The target is a HicB family antitoxin of a type II toxin-antitoxin system from an unclassified Boseongicola, possibly a single domain of it: MPDSFGYPAEITLDEDGRHVVTIPDFGWGATDGATLAEALAEARDLLRELIAGAMREARSLPDPSAPSGQQVLVVPPVQIALKAAFYEAFAGQACRGAASLASSASLRAKCGPC

The starting binder is an antibody Fv, numbered sequentially along each chain: VH: DVQLQESGPSLVKPSQTLSLTCSVTGDFIHVSLWSWIRKFPGNRLEYMGYVLQKGRSNYNPSLKSRISITRDTSKNQYYLDLNSVTTEDTATYYCANYNAAYWGQGTLVTVSA VL: DIVLTQSPATLSVTPGNSVSLSCRASQSVDYGLHWYQQKSHESPRLLIKAANILESGIPSRFSGSGSGTDFTLSINSVETEDFGMYFCQQSLSTLRTFGGGTKLEIK

Backbone model:
Amino acid sequence: MPDSFGYPAEITLDEDGRHVVTIPDFGWGATDGATLAEALAEARDLLRELIAGAMREARSLPDPSAPSGQQVLVVPPVQIALKAAFYEAFAGQACRGAASLASSASLRAKCGPC
Amino acid sequence: DVQLQESGPSLVKPSQTLSLTCSVTGDFIHVSLWSWIRKFPGNRLEYMGYVLQKGRSNYNPSLKSRISITRDTSKNQYYLDLNSVTTEDTATYYCANYNAAYWGQGTLVTVSA
Amino acid sequence: DIVLTQSPATLSVTPGNSVSLSCRASQSVDYGLHWYQQKSHESPRLLIKAANILESGIPSRFSGSGSGTDFTLSINSVETEDFGMYFCQQSLSTLRTFGGGTKLEIK
């Protein structure tokens, strides 16, 4: 099944009528919008930046939680989702195998950068 | 990895303005919201407010008439100004991200004549 | 205002025993309840997010349960490093509130 890299977002209406958005699975990151539609667009861009940043730092992406309560599933732009799928497939496969069995500098180099 | 550091005076006189700076370093700082939280003597925590990346702020209603939280994105700094302080404002002041997963080390501010 | 009431105010425990700390909200916060630990001269540390999700790097002896108005932080087999203050926090609103805290101390 294709991985869309969707994450549940928490959207809270503040006192001034703006929609504040967080993506709890990443533990940080927030944005807002004046309307729900704007807030959802900002949430997609926020998620793109969170995913891109994690890949730049060679970090694992958090496992997506199932949406609960009034959380809304946010799916990143398809281009970053495809890069993330490639990142997870190669980084997970090569790094786990290389770390447990091999000490070759070339295998470690292939696991490091994205 | 994100690091936060509060700076500012440790002693402020009643009726003056308490001004603190939070300096932030690390990855992903441009996509976060930043907040101020204080801890009073006796271990009571109070969420003071936050500032969005685009500069809009929201404040605890009990402080709204005398608080300002702002930022300078070019310096990765955000600021707390609390006007007309009294001895009841004596507390340890923390900056933190909105989700409060990252906290500064805190700075004790004493308000006394 | 959403008021969070923590009990007990102080809990004395011998290391190795298990404890439970209570947080009651004045109105439903759904799963928007978080737990923090603060040791002397340290900043608060997030333990549990969204009522029952363990924060990365936190020992598995910590767990959270509950929803709505009644929440519990459980520590299975307390270790000496666990003594300190514990706070709950609600995030139903963007302007969050904290409970009054529970002090966990050595018996």
């Amino acid at each position: 099944m294709p991985d869309s890299f969707g994450y549940p977002a928490e959207i809270t209406l503040d006192e001034d009528g703006r929609h504040v958005v967080t993506i709890p699975d990443f533990g940080w990151g927030a944005t807002d919008g004046a309307t729900l539609a704007e807030a959802l667009a900002e949430a997609r861009d926020l998620l793109r930046e969170l995913i891109a940043g994690a890949m730049r730092e060679a970090r694992s992406l958090p496992d997506p939680s199932a949406p609960s309560g009034q959380q809304v599933l946010v799916v990143p732009p398809v281009q970053i989702a495809l890069k993330a799928a490639f990142y997870e497939a190669f980084a997970g496969q090569a790094c786990r195998g290389a770390a447990s069995l091999a000490s070759s500098a070339s295998l470690r180099a292939k696991c490091g950068p994205c | 990895d994100v690091q936060l550091q509060e700076s500012g005076p440790s002693l402020v006189k009643p009726s003056q303005t308490l001004s603190l700076t939070c300096s932030v370093t690390g990855d992903f700082i441009h996509v976060s919201l930043w907040s101020w939280i204080r801890k009073f003597p006796g271990n009571r925590l109070e969420y003071m407010g936050y500032v969005l990346q685009k500069g809009r702020s929201n404040y605890n209603p009990s402080l709204k008439s005398r608080i300002s939280i702002t930022r300078d994105t070019s310096k990765n700094q955000y600021y707390l100004d609390l006007n007309s302080v009294t001895t009841e404002d004596t507390a340890t002041y923390y900056c933190a991200n909105y989700n409060a997963a990252y906290w500064g080390q805190g700075t004790l501010v004493t308000v006394s004549a | 205002d959403i008021v969070l009431t923590q009990s007990p105010a102080t809990l004395s425990v011998t290391p190795g025993n298990s404890v439970s700390l209570s947080c009651r909200a004045s109105q439903s916060v759904d799963y928007g309840l978080h737990w923090y630990q603060q040791k002397s001269h340290e900043s608060p540390r997030l333990l549990i997010k969204a009522a029952n999700i363990l924060e990365s790097g936190i020992p598995s002896r910590f767990s959270g349960s509950g929803s709505g108005t009644d929440f519990t932080l459980s520590i299975n087999s307390v270790e000496t490093e666990d003594f300190g203050m514990y706070f709950c926090q609600q995030s139903l609103s963007t302007l969050r509130t904290f409970g009054g805290g529970t002090k966990l101390e050595i018996k």

The site runs from the target's acidic E10–D16 stretch, across strand residues V20, T22, T31 and D32 and the G27–A30 loop containing W28, to helix residues E49 and E57. All structures and binding effects here, however plausible, are predictions rather than measurements. Each trial is compared with the working design, the best so far.

## Trial 1

Heavy-chain F28L (CDR-H1), Y50R (CDR-H2) and Y98M (CDR-H3) are combined with light-chain K49L (framework). The predicted effect is strongly negative. Beforehand, heavy-chain F28 rests on target W28, Y98 covers target V20 and T22, and Y50 only grazes the target, while light-chain K49 hydrogen-bonds to the target's P24 backbone. Losing aromatic packing may matter, but the variant cannot be placed reliably.

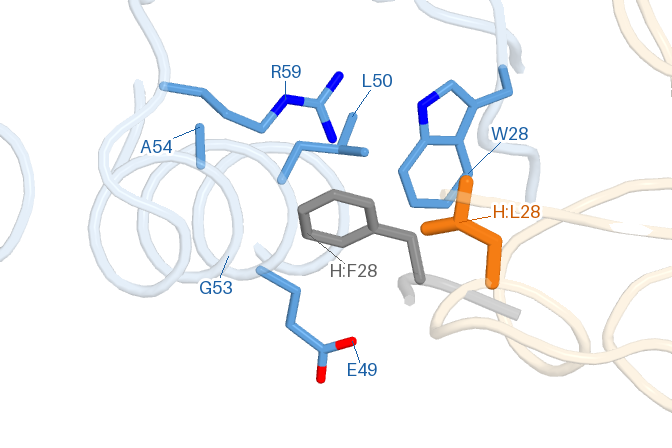
Heavy-chain F28L laid onto the earlier pose near target W28, G53 and A54, with the old side chain gray, the new one orange and the target blue. Here and below, any dashes link polar atoms that lie close in one sampled model; the text counts only contacts that most of the models share.

## Trial 2

Heavy-chain L33F, in CDR-H1, has a positive predicted effect. Leucine touches only target A30, whereas phenylalanine also reaches V20, T31 and D32. The broad ring probably covers this strand surface better, even though heavy-chain K54 loses its salt bridge to target E42. F33 joins the working design.

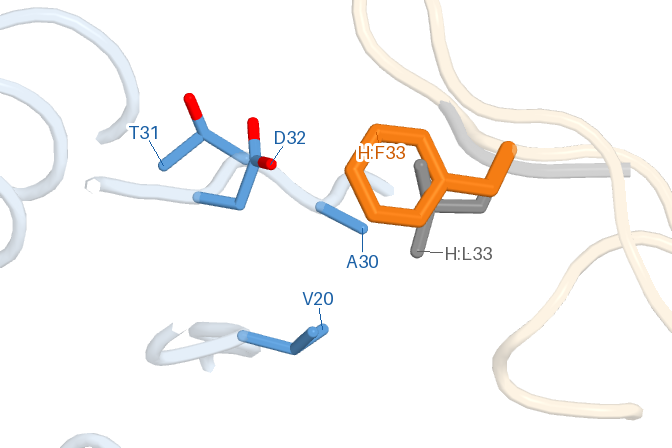
Heavy-chain L33F with target V20, A30, T31 and D32.

## Trial 3

For heavy-chain V31Y, F33V, N58R and A101S, spread over all three CDRs, the predicted effect is strongly negative. In the working design, V31 pairs backbone to backbone with target A30, N58 hydrogen-bonds to target D14, and A101 touches target G27. Shrinking F33 plausibly sacrifices its strand packing, but without a dependable pose the cause stays open.

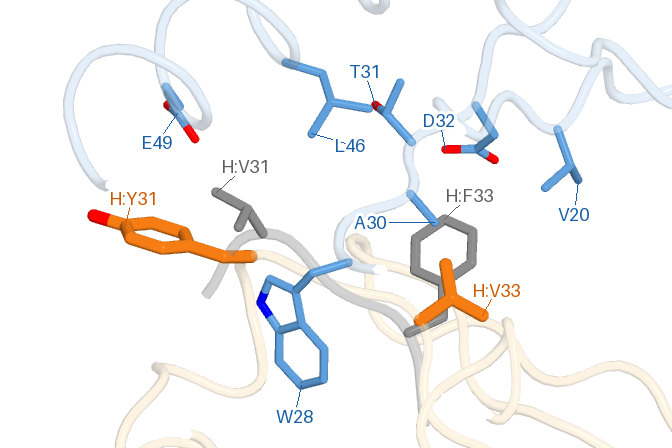
Heavy-chain V31Y and F33V laid onto the earlier pose near target V20, W28 and A30.

## Trial 4

Heavy-chain F28H, V31R and A101L accompany light-chain S91K (CDR-L3), and the predicted effect is negative. The original heavy-chain residues pack around target G27, W28 and E49, and light-chain S91 hydrogen-bonds to target E10. Adding positive charge near acidic residues is apparently not enough, though the uncertain pose hides what goes amiss.

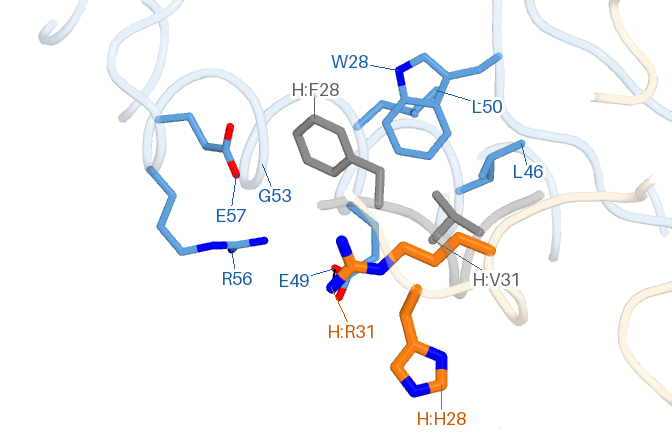
Heavy-chain V31R and F28H with target W28, E49 and E57.

## Trial 5

The predicted effect of heavy-chain V31L with N58S is neutral. Leucine keeps the backbone bond to target A30 and extends its packing from target E49 to L46 and L50. Serine gives up the hydrogen bond to target D14, which heavy-chain Y50 picks up. Gains and losses may cancel, and the working design stands.

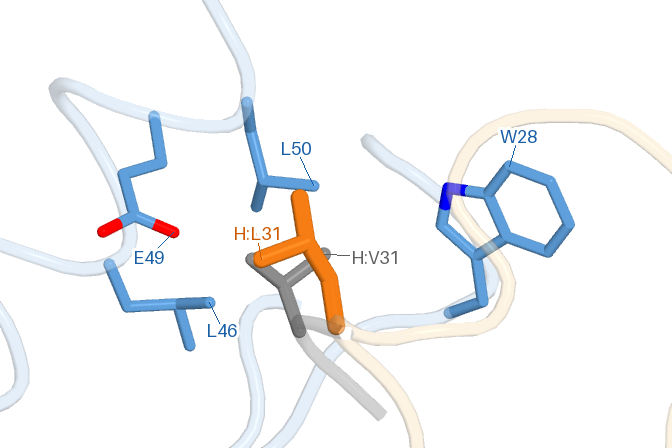
Heavy-chain V31L with target W28, L46, E49 and L50.

## Trial 6

Pairing heavy-chain S32D (CDR-H1) with Y98F gives a strongly positive predicted effect. Aspartate retains serine's contact with target W28 and adds a hydrogen bond to the G29 backbone, whose NH could suit a carboxylate. Phenylalanine keeps target V20 and T22 and adds A30, a nonpolar patch where tyrosine's hydroxyl may be awkward. Both are kept, and the credit cannot be divided.

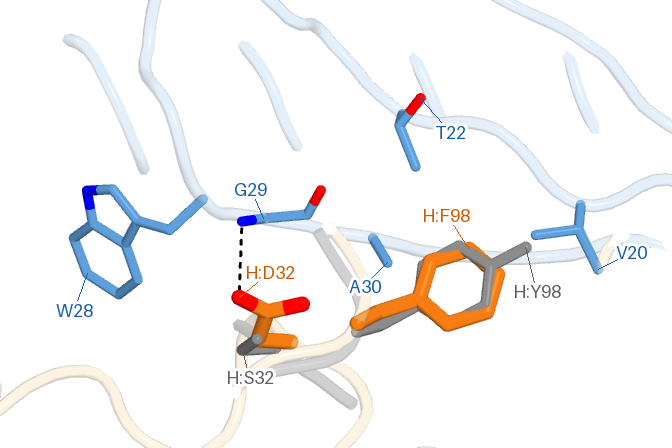
Heavy-chain Y98F and S32D with target V20, T22, W28, G29 and A30.

## Trial 7

Heavy-chain R56A (CDR-H2) and N99G (CDR-H3) are neutral in predicted effect. Alanine loses the salt bridge to target D16 but also removes a positive charge from beside target R18, perhaps an even trade. Glycine abandons the contact with target T22. Neither mutation is kept.

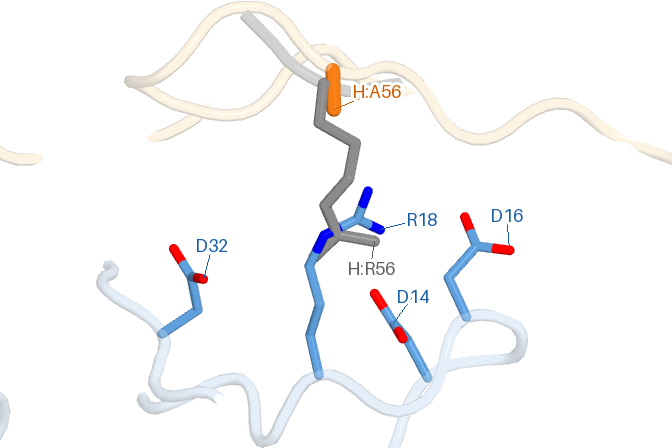
Heavy-chain R56A with target D14, D16, R18 and D32.

## Trial 8

With heavy-chain H30R (CDR-H1) and N58R, the predicted effect is again neutral. R58 turns a hydrogen bond with target D14 into a salt bridge, while R30 loses histidine's hydrogen bond to target E49 and finds no stable partner. These changes may offset each other, and the working design stays.

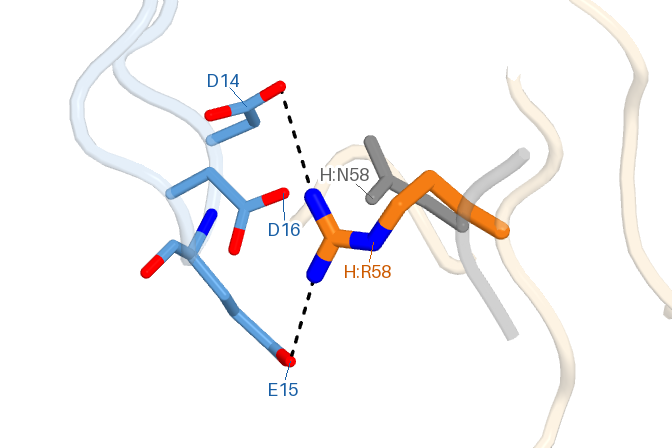
Heavy-chain N58R with target D14, E15 and D16.

## Trial 9

Heavy-chain F33L and L52V (CDR-H2) have a negative predicted effect. Valine still touches target D32, but position 33 retreats to target A30 alone. This mirrors trial 2 and points to the lost ring as the likelier cause.

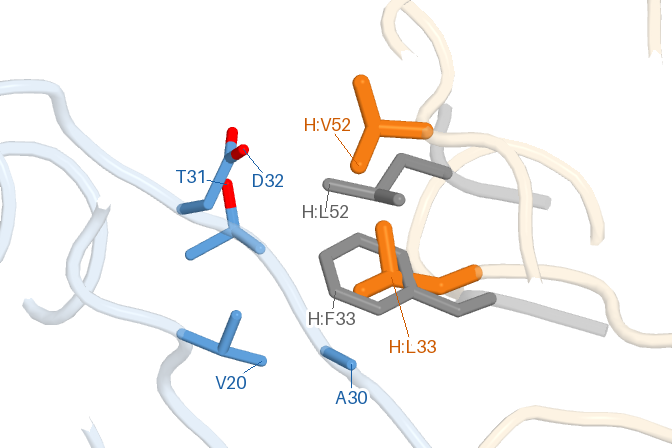
Heavy-chain F33L and L52V with target V20, A30, T31 and D32.

## Trial 10

Heavy-chain N97S and N99D (CDR-H3) come with light-chain D30E (CDR-L1) and S91D. Their predicted effect is strongly negative. The heavy-chain mutations forfeit a hydrogen bond to the target's G27 backbone and packing on target T22, and both light-chain positions lose their faint contacts. Extra carboxylates may also be repelled by this acidic surface.

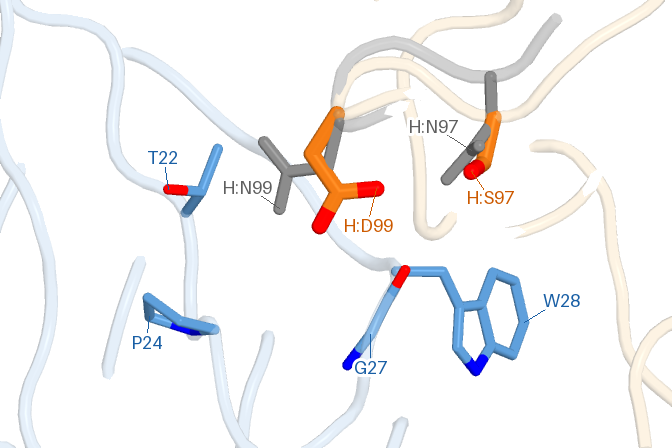
Heavy-chain N99D and N97S with target T22, P24, G27 and W28.

## Trial 11

A positive predicted effect follows from heavy-chain L52N and N99Q. Asparagine hydrogen-bonds to target D32, a carboxylate that leucine merely leans on. The longer glutamine keeps target T22, reaches G27 and bonds to the G29 backbone. Both amides seem well matched to their polar partners, and they enter the working design together.

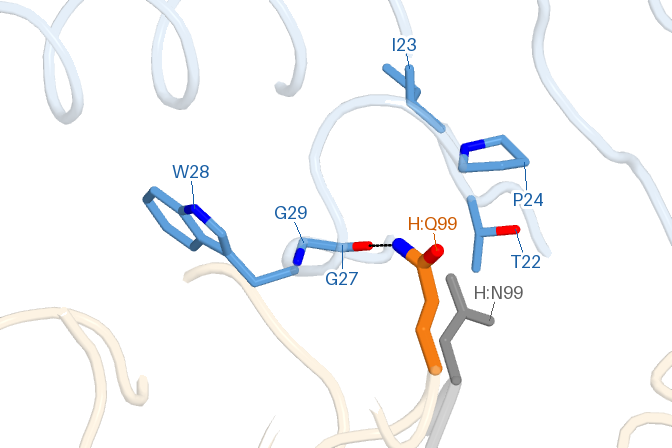
Heavy-chain N99Q with target T22, G27 and G29.

## Trial 12

Heavy-chain F28S with H30R yields a neutral predicted effect. Serine gives up phenylalanine's packing on target W28 and E57, and arginine loses histidine's slight contact with target E49. Heavy-chain D27 now lies against target W28, which may compensate, so F28 looks dispensable here. Neither mutation is carried forward.

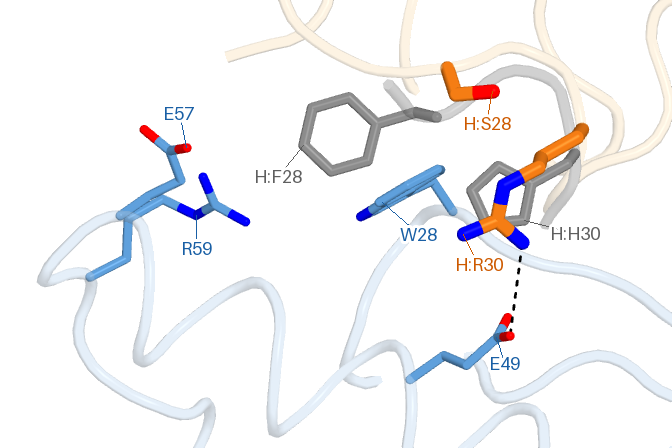
Heavy-chain F28S and H30R with target W28, E49, E57 and R59.

## Trial 13

For heavy-chain F33Q and N58G, the predicted effect is strongly negative. Glutamine keeps target A30 and hydrogen-bonds to target D32 but leaves V20 and T31 uncovered. Glycine drops the hydrogen bond that N58 now makes to target E15. Since other changes at 58 were tolerated, the missing ring is the main suspect.

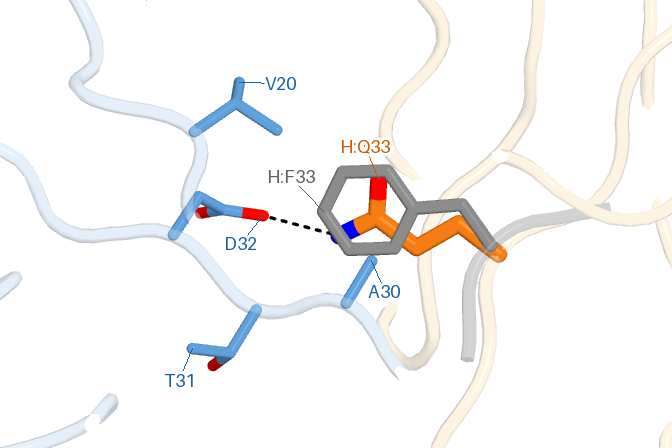
Heavy-chain F33Q with target V20, A30, T31 and D32.

## Trial 14

Heavy-chain N97T, on its own, has a negative predicted effect. Asparagine hydrogen-bonds to the target's G27 backbone, whereas threonine makes no lasting contact, probably because it is too short. Heavy-chain A101 and D32 also lose their packing on that loop, suggesting that N97 helps seat it.

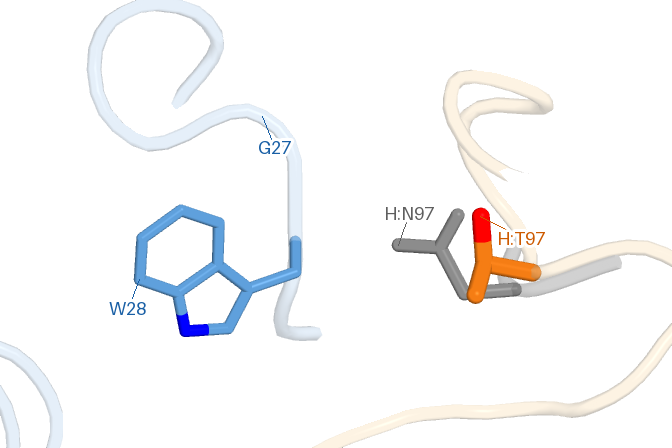
Heavy-chain N97T with target G27 and W28.

## Trial 15

Together, heavy-chain F28D, V31I, R56H and N97S give a negative predicted effect. I31 preserves valine's contacts, but D28 leaves target W28 and E57, and H56 loses the salt bridge to target D16. S97 touches target W28 instead of bonding to the G27 backbone. That loss echoes trial 14, though the other mutations may contribute.

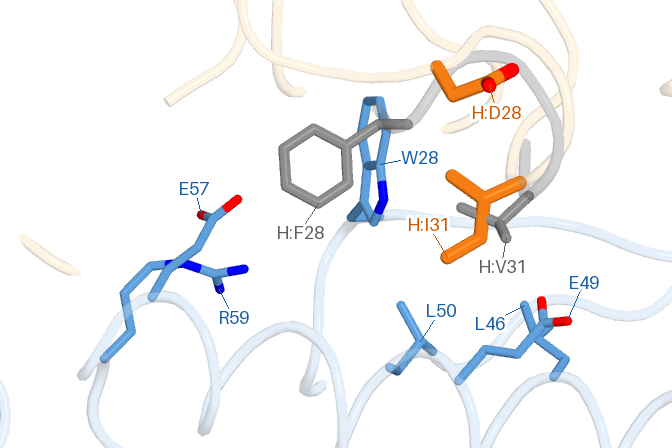
Heavy-chain V31I and F28D with target W28, E49 and E57.

## Trial 16

Heavy-chain H30R and V31L are combined with light-chain D30S and G32K, both in CDR-L1. The predicted effect is positive. Heavy-chain R30 turns a glancing contact with target E49 into a salt bridge, while L31 keeps valine's contacts. Light-chain K32 forms a salt bridge with target E10, which glycine only brushes, and S30 sheds a negative charge along with a hydrogen bond to the target's Q70 backbone.

Better charge matching is a plausible explanation. H30R and V31L each appeared in neutral trials, so the gain may come from the light chain or from the combination. All four are kept.

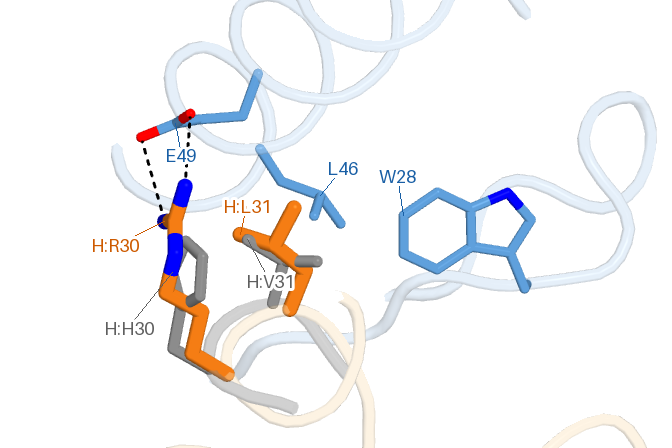
Heavy-chain V31L and H30R with target W28, L46 and E49.

## Trial 17

Heavy-chain Y102K (CDR-H3) and light-chain K49V have a neutral predicted effect. Lysine only skims target W28, where tyrosine packs, and valine loses the hydrogen bond to the target's P24 backbone. New contacts elsewhere, including one between heavy-chain D32 and the target's A30 backbone, may compensate. The working design is unchanged.

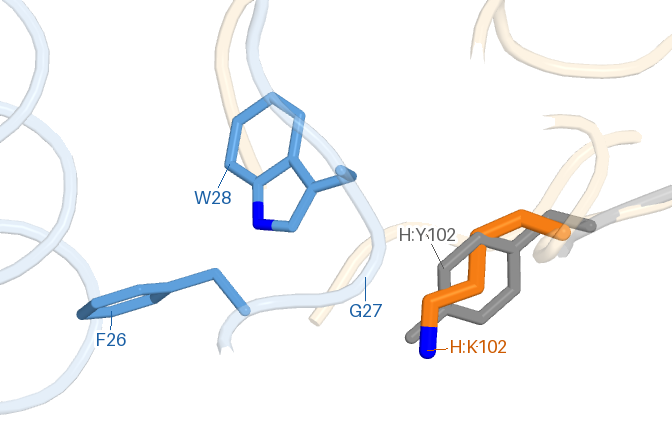
Heavy-chain Y102K with target F26, G27 and W28.

## What the target wants

The best design overall comes from trial 16: VH: DVQLQESGPSLVKPSQTLSLTCSVTGDFIRLDFWSWIRKFPGNRLEYMGYVNQKGRSNYNPSLKSRISITRDTSKNQYYLDLNSVTTEDTATYYCANFQAAYWGQGTLVTVSA VL: DIVLTQSPATLSVTPGNSVSLSCRASQSVSYKLHWYQQKSHESPRLLIKAANILESGIPSRFSGSGSGTDFTLSINSVETEDFGMYFCQQSLSTLRTFGGGTKLEIK

It carries heavy-chain H30R, V31L, S32D, L33F, L52N, Y98F and N99Q, plus light-chain D30S and G32K. Its predicted binding is far better than that of the starting design, with a confidently modelled interface.

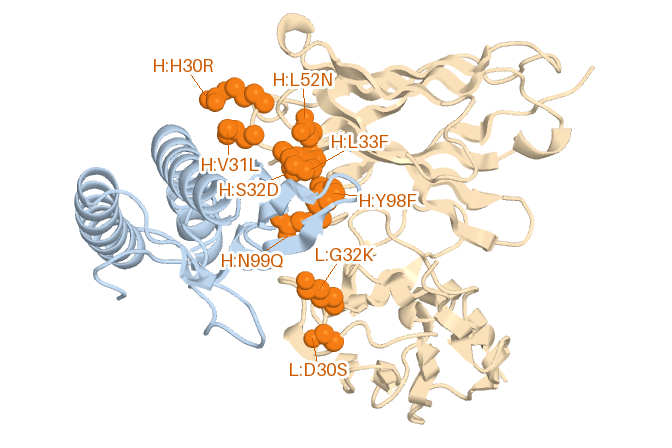
The final complex, with the target pale blue, the binder pale orange and side chains that differ from the start as orange spheres.

The predictions favor phenylalanines at heavy-chain 33 and 98, covering the target's strand surface around V20. They also favor polar side chains that reach the backbone of the target's G27–G29 loop: heavy-chain N97, D32 and Q99. Support is most direct for F33 and N97, the positions tested alone.

Around this core, the favored pattern is valine or leucine at heavy-chain 31 beside target W28, and an amide at heavy-chain 52 facing target D32. Positive charges at heavy-chain 30 and light-chain 32 suit target E49 and E10. Heavy-chain 28, 56, 58 and 102 and light-chain 49 each tolerate at least one substitution.

The predictions disfavor losing the ring at heavy-chain 33 or shortening N97. More tentatively, they argue against bulky aromatic or charged residues at heavy-chain 31, and against added acids that lack a hydrogen-bond partner on this already acidic target.